# A minibinder against the charged face of profilin

How does a small protein grip a surface crowded with charges? This site on profilin from Caulochytrium protostelioides mixes acidic and basic side chains across a helix, strands and loops, with a few nonpolar patches between them. Water already serves those charges well, so a binder has to replace whatever it displaces.

The target sequence: MNDLLNEGLLATKNIRHAAIVRRKDGAVKVMSPGNPFASKDFKMIEETFALADKTTPPTCGEPGFRFNDSKYTLVRCDDESIYAKNGKAGVVVTKTPQFYVAATYTTSMHASIAVEAVEKLSDYLRTKAAKSGS

The starting 68-residue minibinder: RIRFIRLDDDAFVLIRERRGRTRFYLYVDSEALVERLRRNGIPVNPNGNYRVYPDAAIAARAIRILRQ

Modelled complex:
Amino acid sequence: MNDLLNEGLLATKNIRHAAIVRRKDGAVKVMSPGNPFASKDFKMIEETFALADKTTPPTCGEPGFRFNDSKYTLVRCDDESIYAKNGKAGVVVTKTPQFYVAATYTTSMHASIAVEAVEKLSDYLRTKAAKSGS
Amino acid sequence: RIRFIRLDDDAFVLIRERRGRTRFYLYVDSEALVERLRRNGIPVNPNGNYRVYPDAAIAARAIRILRQ
């Protein structure tokens, strides 16, 4: 789990903070050093995905997304992903059967690289979960 | 299952196939690129940075417009 976060996310140099969080209880399985991820961030992720399930597939811009004590505007929220932005900075959260993968990037980082890294890691986790479950 | 067509640091198309379902996501974080898409009839969000659920033809059109 720690190698996935380091090699898949932090090594890109386009992610400020990352966490892999167990969905059933919010337990942080691994996170970047100094990540301020807290239970309120887990609750915000859960509430946002719950809203997306009621309006699938939405283009969500109206409810704010407060994460790591910053406020973002939702630009994607559906059954698998949340993208939120504050200027050039942003947050990407993906949902897998067992985990959320959450990452922030700063204005000096590239959203396209951060989003690709998070989406690829979560797709890997989905593939591993499917093989283990069968 | 995931393919990225990166157009620049501020724009990409993500293609995801899962459980027989394919989704196309257009992400654009540039006012100039959003205006170019609007001028060419590509639907974009009112906040100007994302997102369309295009079919493959709309996605291909958007890619051509953004690569000019």
């Amino acid at each position: 789990m720690n190698d996935l976060l380091n090699e898949g996310l932090l090594a890109t140099k386009n992610i400020r903070h990352a966490a892999i969080v167990r969905r059933k209880d919010g337990a942080v399985k691994v996170m970047s050093p100094g990540n301020p991820f807290a239970s309120k961030d887990f609750k915000m992720i859960e509430e946002t995905f719950a809203l997306a399930d009621k309006t699938t597939p939405p283009t969500c811009g109206e409810p704010g997304f407060r994460f790591n004590d910053s406020k973002y505007t939702l630009v994607r929220c559906d059954d698998e992903s949340i993208y939120a932005k504050n200027g050039k900075a942003g947050v990407v959260v993906t949902k897998t059967p067992q985990f959320y993968v959450a990452a922030t990037y700063t204005t000096s980082m590239h959203a396209s690289i951060a989003v690709e890294a998070v989406e690829k890691l979560s797709d890997y986790l989905r593939t591993k979960a499917a093989k283990s479950g069968s | 299952r995931i393919r990225f067509i990166r157009l620049d640091d501020d724009a990409f198309v993500l293609i995801r196939e899962r459980r027989g379902r394919t989704r196309f996501y257009l992400y654009v974080d540039s006012e100039a690129l959003v205006e170019r898409l609007r001028r060419n009839g590509i639907p974009v969000n009112p906040n100007g940075n994302y997102r369309v659920y295009p079919d493959a033809a709309i996605a291909a059109r958007a890619i051509r417009i953004l690569r000019q």

All structures and changes in binding described here were computed, and none was measured at the bench. Each variant was made from the template, meaning the best design up to that point, and every substitution was in the binder.

## The charged rim and nearby loops

We begin with D29A. The binder's loop residue Asp29 formed a salt bridge with profilin's Lys85 and a backbone hydrogen bond with Lys88. Predicted binding was reduced. Alanine only grazed Lys85, and the salt bridges of binder Asp10 and Arg23 also disappeared, suggesting that the carboxylate helped position more than its own loop.

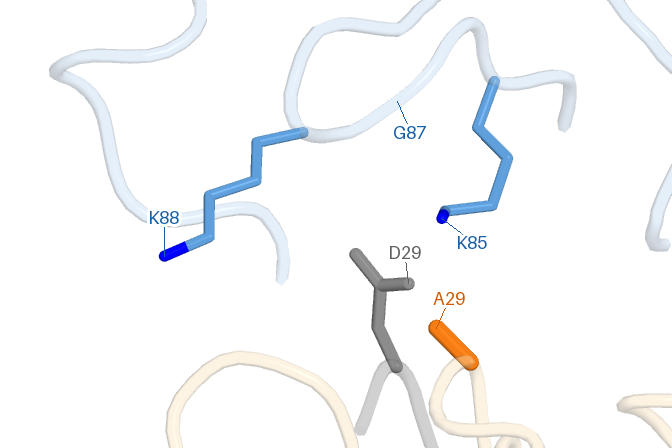
D29A beside target Lys85, Gly87 and Lys88, with the old side chain gray, the new one orange and target residues blue. Each close-up shows one of several predicted models, with close polar atoms joined by dashes; the description keeps to bonds found in a majority of the models.

R16N changed the second strand, where Arg16 paired with target Glu80 and Glu119 but lay near the like charges of Arg76 and Arg126. Predicted binding was essentially unchanged, and the template stayed. Asparagine hydrogen-bonded to Glu80, so lost attraction may have been balanced by relieved repulsion.

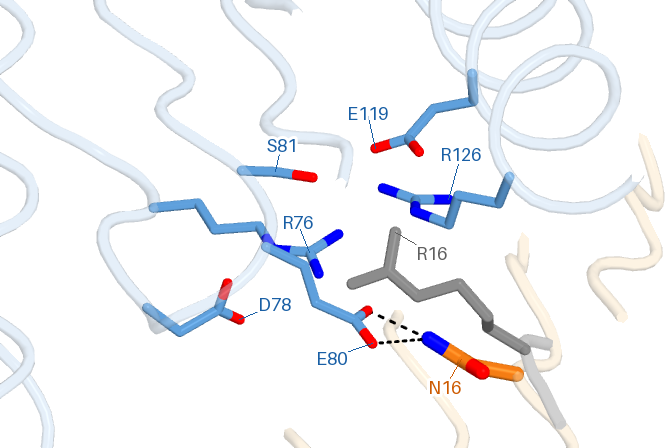
R16N among target Arg76, Glu80, Glu119 and Arg126.

N45D altered a loop asparagine that had no lasting contact with profilin. Predicted affinity fell. Aspartate made none either, so the contacts did not explain the result.

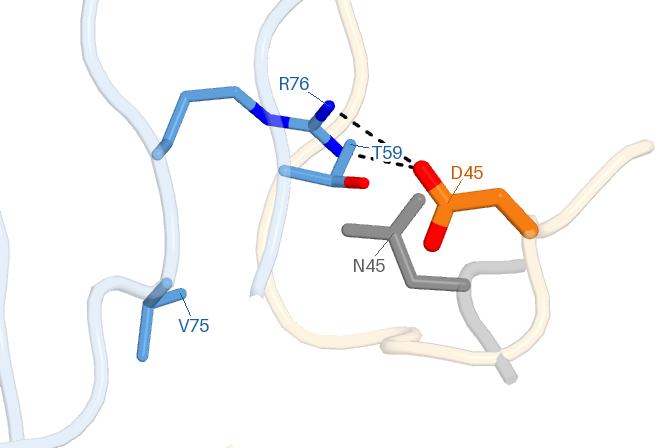
N45D with target Thr59, Val75 and Arg76.

## Across the binder's sheet

Next came R1N/F4D/D9Y/R16H. Binder Arg1 brushed target Asp123, Phe4 lay against the target helix at Val115, Glu116 and Glu119, Asp9 hydrogen-bonded to target His110 and Ser112, and Arg16 held its salt bridges. Predicted binding was greatly reduced, and the binder could not be placed reliably. Putting aspartate beside glutamates was a plausible cause, though it was not tested alone.

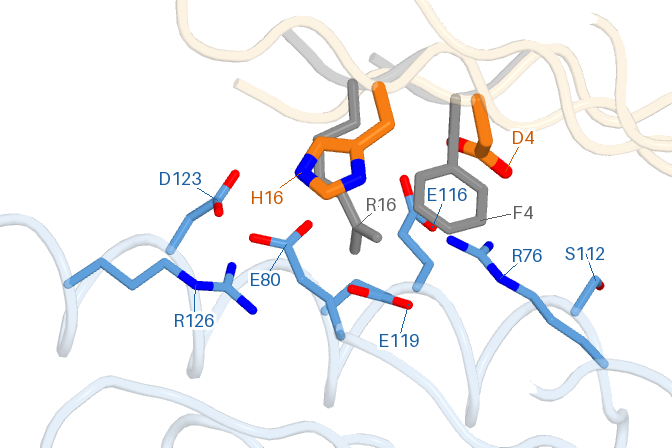
F4D and R16H with target Arg76, Glu80, Glu116 and Glu119.

R16N/Y50K/R51M/Y53R combined the earlier change at Arg16 with a rewritten loop. There, Tyr50 rested on target Val75 and Arg76, Arg51 skimmed target Pro57 and Asp78, and Tyr53 had no regular partner. Predicted affinity rose, and this variant became the template. The binder shifted, with its Lys50 against Lys85, its Met51 against Arg76 and Tyr83, and its Asn16 bonded to Glu80. Since R16N alone had been neutral, the loop probably contributed, but no single substitution could take the credit.

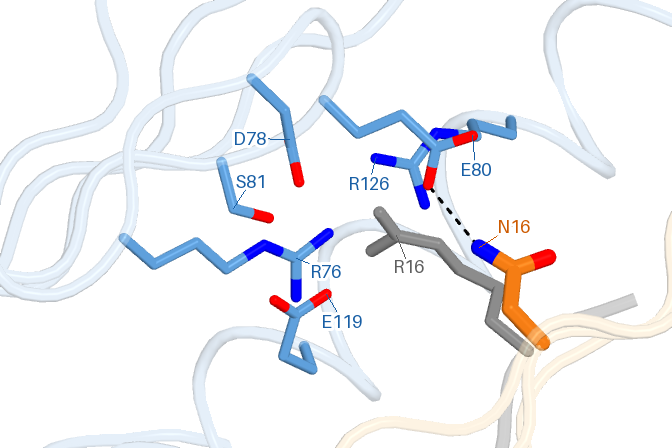
R16N, from the combined variant, with target Arg76, Glu80, Glu119 and Arg126.

## Around profilin's His110 and the binder's loops

Now consider R1E/D9W/L14H/N49Q. Binder Arg1 still grazed Asp123, Asp9 held target His110 and Ser112, Leu14 leaned on target Glu119, and Asn49 bonded to the backbone of target Val75. Predicted affinity fell sharply. Tryptophan covered His110 and Ile113 but lost the hydrogen bond to His110, histidine bonded to target Arg76, glutamine let go of Val75, and glutamate sat near acidic Asp123. Lost hydrogen bonds or a more polar position 14 could have been responsible.

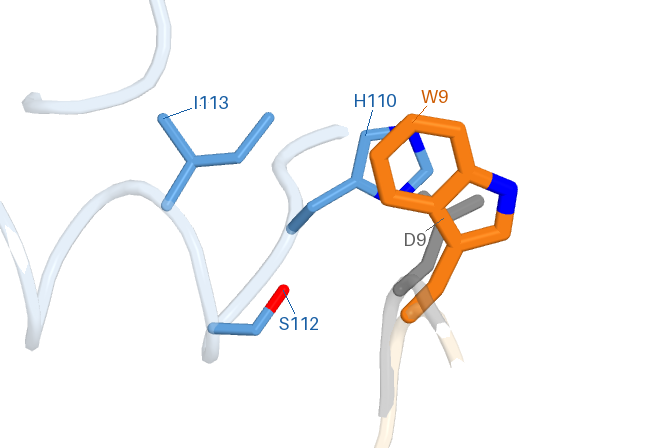
D9W against target His110, Ser112 and Ile113.

D9H changed only that loop aspartate, with its hydrogen bond to target His110 and backbone bonds to Ser112. Predicted binding was improved, and histidine was carried forward. It kept the same contacts, which left the gain unexplained, although its ring may have fitted His110 more snugly.

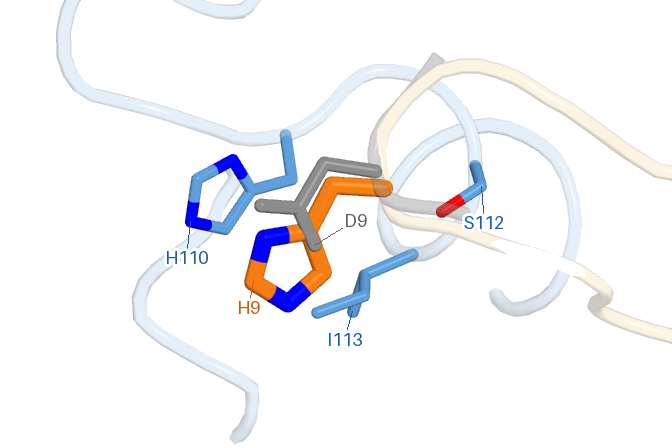
D9H against target His110, Ser112 and Ile113.

H9S then put a small hydroxyl side chain where histidine had met target His110. This reduced predicted binding. Serine still touched His110 and kept the backbone bonds to Ser112, but the hydrogen bond to His110 was gone, perhaps because serine was too short.

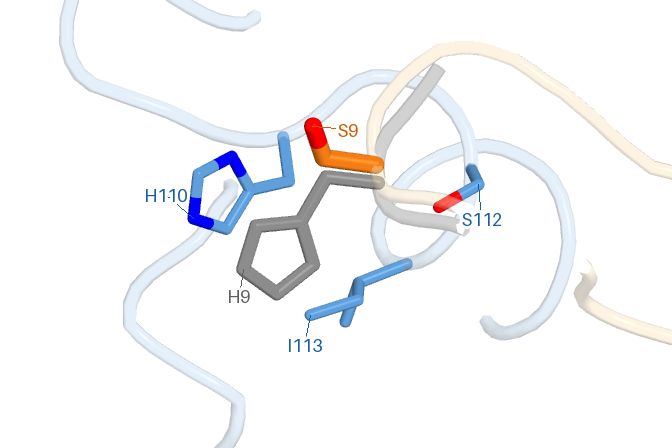
H9S against target His110, Ser112 and Ile113.

F4L/R6L/N16I/R18Q spanned two strands. Binder Phe4 and Arg6 lay on the target helix, the arginine pairing with Glu116, while binder Asn16 and Arg18 both engaged Glu80. The fall in predicted affinity was large, and no dependable arrangement of the complex emerged. Removing an aromatic ring along with partners for both glutamates probably cost too much at once.

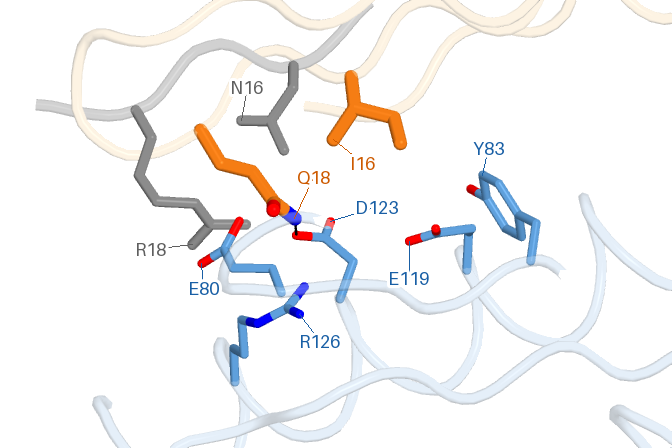
N16I and R18Q with target Glu80, Glu119, Asp123 and Arg126.

N49P replaced a loop asparagine that, in this template, no longer touched profilin consistently. Predicted affinity rose, so proline joined the template. It made no stable contact either. Proline restricts the backbone, and it may have steadied the loop carrying binder Lys50 and Met51.

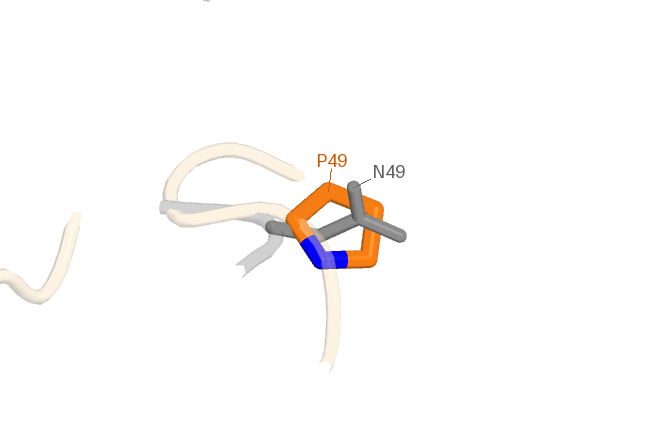
N49P, with no target residue near enough to draw.

H9G removed the side chain that had lain against target His110 and hydrogen-bonded to it. Predicted binding was reduced. Glycine preserved the backbone bonds to target Ser112 but lost His110 altogether. As with serine, the backbone apparently supplied only part of this position's value.

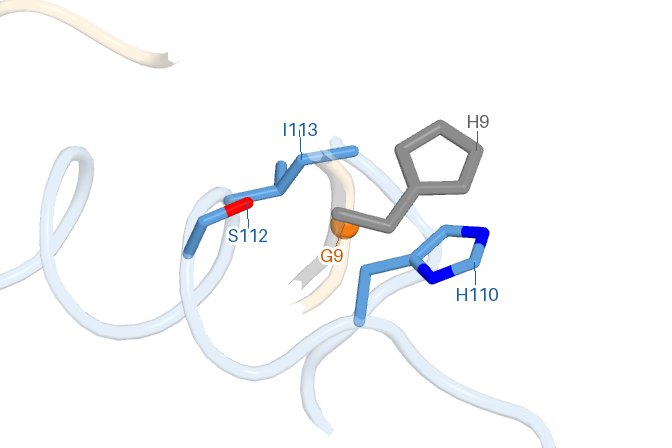
H9G against target His110, Ser112 and Ile113.

## The first strand and profilin's helix

R1P took us to the binder's amino terminus, where arginine made only glancing contact with target Asp123. Predicted binding was improved, and the substitution was kept. Proline scarcely touched Asp123 itself, but neighbouring binder Ile2 gained a backbone hydrogen bond to it, possibly because the strand's end was better ordered.

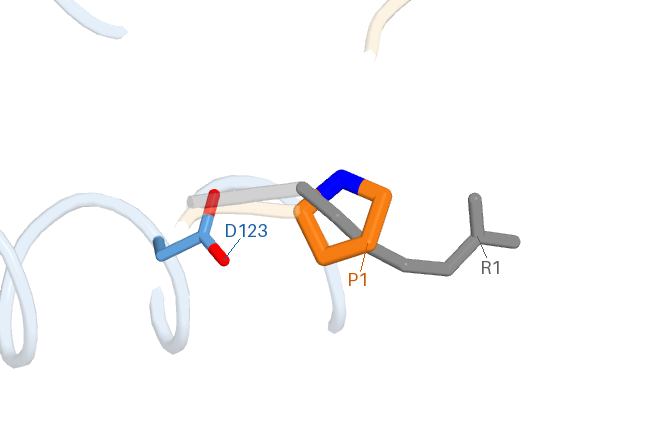
R1P beside target Asp123.

R6K preserved the charge of an arginine that lay across target Ser112 and Ile113 and paired with Glu116. Predicted affinity fell. Lysine made all the same contacts, so they offered no explanation, though arginine's flat guanidinium group may have met the carboxylate with better geometry.

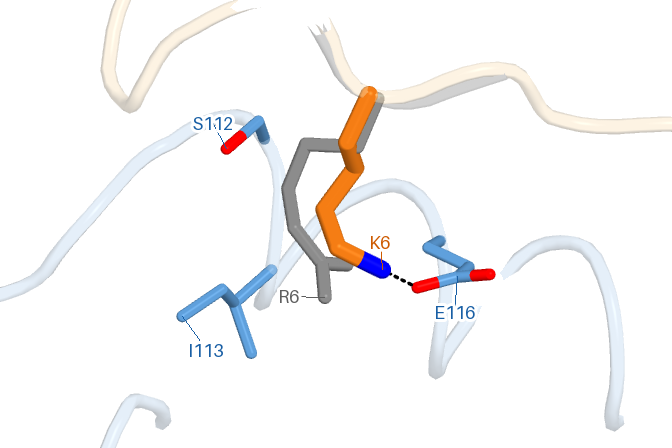
R6K with target Ser112, Ile113 and Glu116.

## The central strands and their neighbours

Y25T shortened a third-strand tyrosine that rested on target Arg76 and hydrogen-bonded to both Arg76 and Asp78. Predicted binding was strongly reduced. Threonine hardly reached Arg76, and both bonds vanished. Both side chains carry a hydroxyl, so the ring's reach and broad surface were probably what mattered.

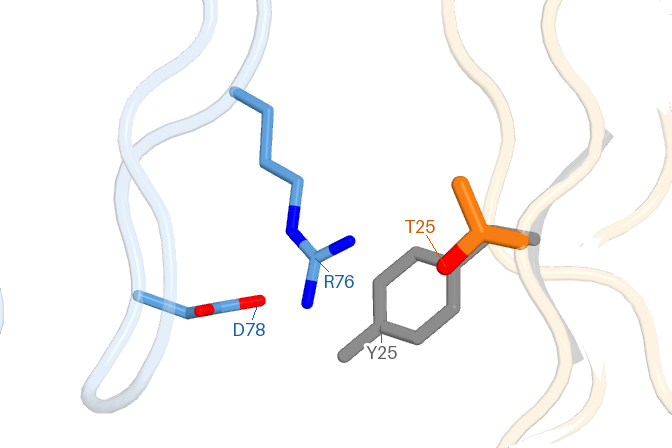
Y25T beside target Arg76 and Asp78.

A11V enlarged a second-strand alanine in faint contact with target Ser112. The result was reduced predicted binding. Valine touched Ser112 just as lightly, while binder Lys50 lost its contact with Lys85. Nothing in the local contacts accounted for the decline.

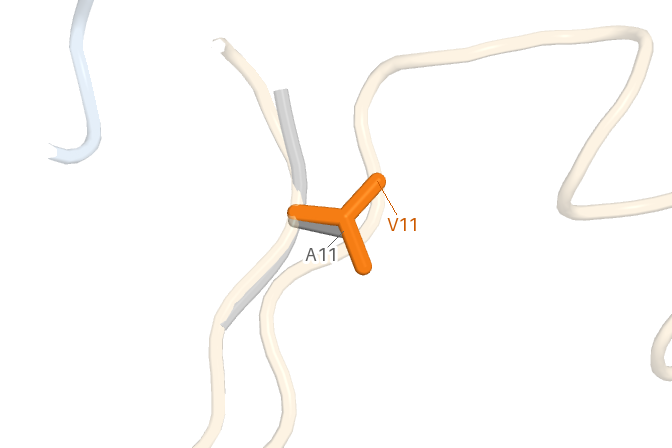
A11V, with no target residue within drawing distance.

R6Q removed the charge from the arginine that paired with target Glu116 and covered Ser112 and Ile113. Predicted affinity fell. Glutamine hydrogen-bonded to Ser112 and Glu116 but gave up the salt bridge and Ile113. Taken with the lysine variant, this suggested that both arginine's shape and its charge were useful.

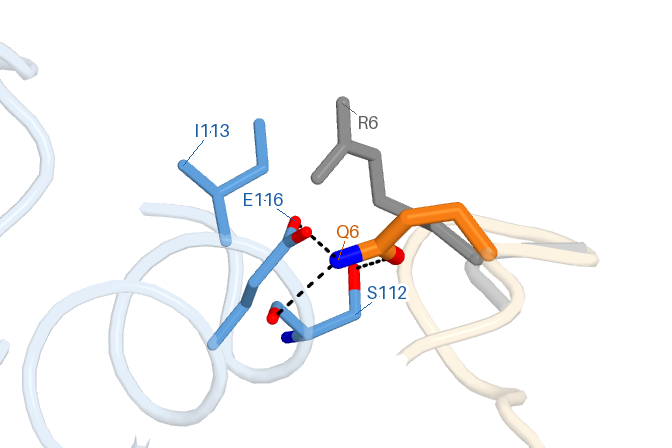
R6Q with target Ser112, Ile113 and Glu116.

H9Y/D10W/F12Y/N16G altered the first loop and second strand. Binder His9 held His110, Asp10 paired with target Lys88, Phe12 sat on target Ser112 and Val115, and Asn16 bonded to target Glu80. Predicted binding was severely reduced, leaving no trustworthy model of the contacts. Added bulk and lost polar partners could both have contributed.

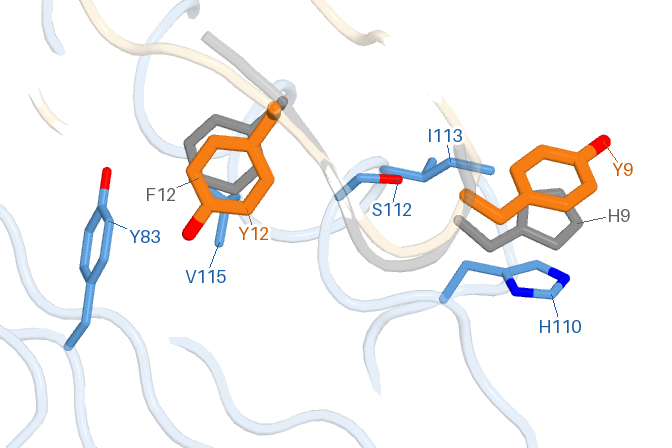
H9Y and F12Y with target Tyr83, His110, Ser112 and Val115.

F12L exchanged the ring over target Ser112 and Val115 for a smaller, branched side chain. Predicted affinity fell steeply. Leucine contacted target Glu116 instead, and binder Ile2 lost its hold on Glu119 and Lys120. Hydrophobicity alone seemed insufficient, and the ring probably set how the sheet sat on the helix.

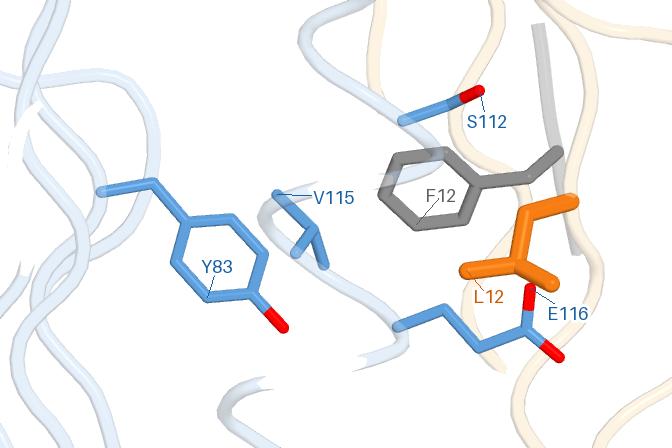
F12L with target Tyr83, Ser112, Val115 and Glu116.

## The interface as a whole

The best design carried R1P/D9H/R16N/N49P/Y50K/R51M/Y53R, and its predicted binding was greatly improved over the start, with a confidently modelled interface.

Its sequence: PIRFIRLDHDAFVLINERRGRTRFYLYVDSEALVERLRRNGIPVNPNGPKMVRPDAAIAARAIRILRQ

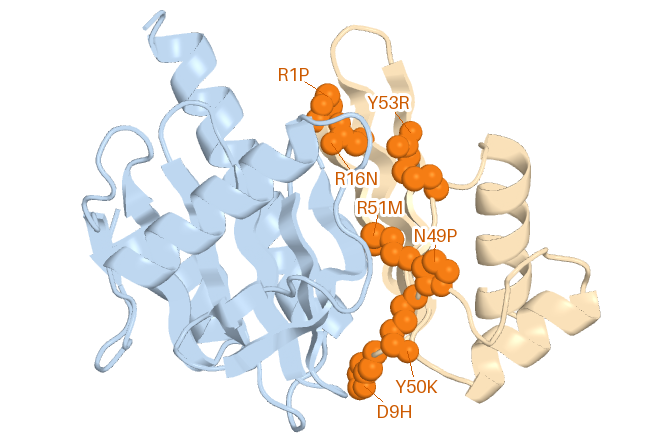
The final complex, with profilin pale blue, the binder pale orange and side chains that differ from the start as orange spheres.

So what does this profilin want from a binder? The predictions favored aromatic anchors on the binder's sheet: phenylalanine at 12 over target Val115, and tyrosine at 25 reaching target Arg76 and Asp78. Smaller side chains at either position were the costliest single substitutions. Binder Phe4 also covered the helix, although it was never changed alone.

Around these anchors, the predictions favored arginine at 6 for target Glu116, histidine at 9 for target His110, and aspartate at 29 for target Lys85 and Lys88. Position 16 tolerated neutral asparagine. Proline was preferred at 1 and 49, where direct contact was minimal, while Lys50 and Met51 were supported only as part of a group.

The predictions argued against trimming side chains that reach a polar partner, and against treating lysine as arginine or leucine as phenylalanine. They also disfavored valine at 11 and aspartate at 45, a reminder that a position with little target contact is not necessarily free to change.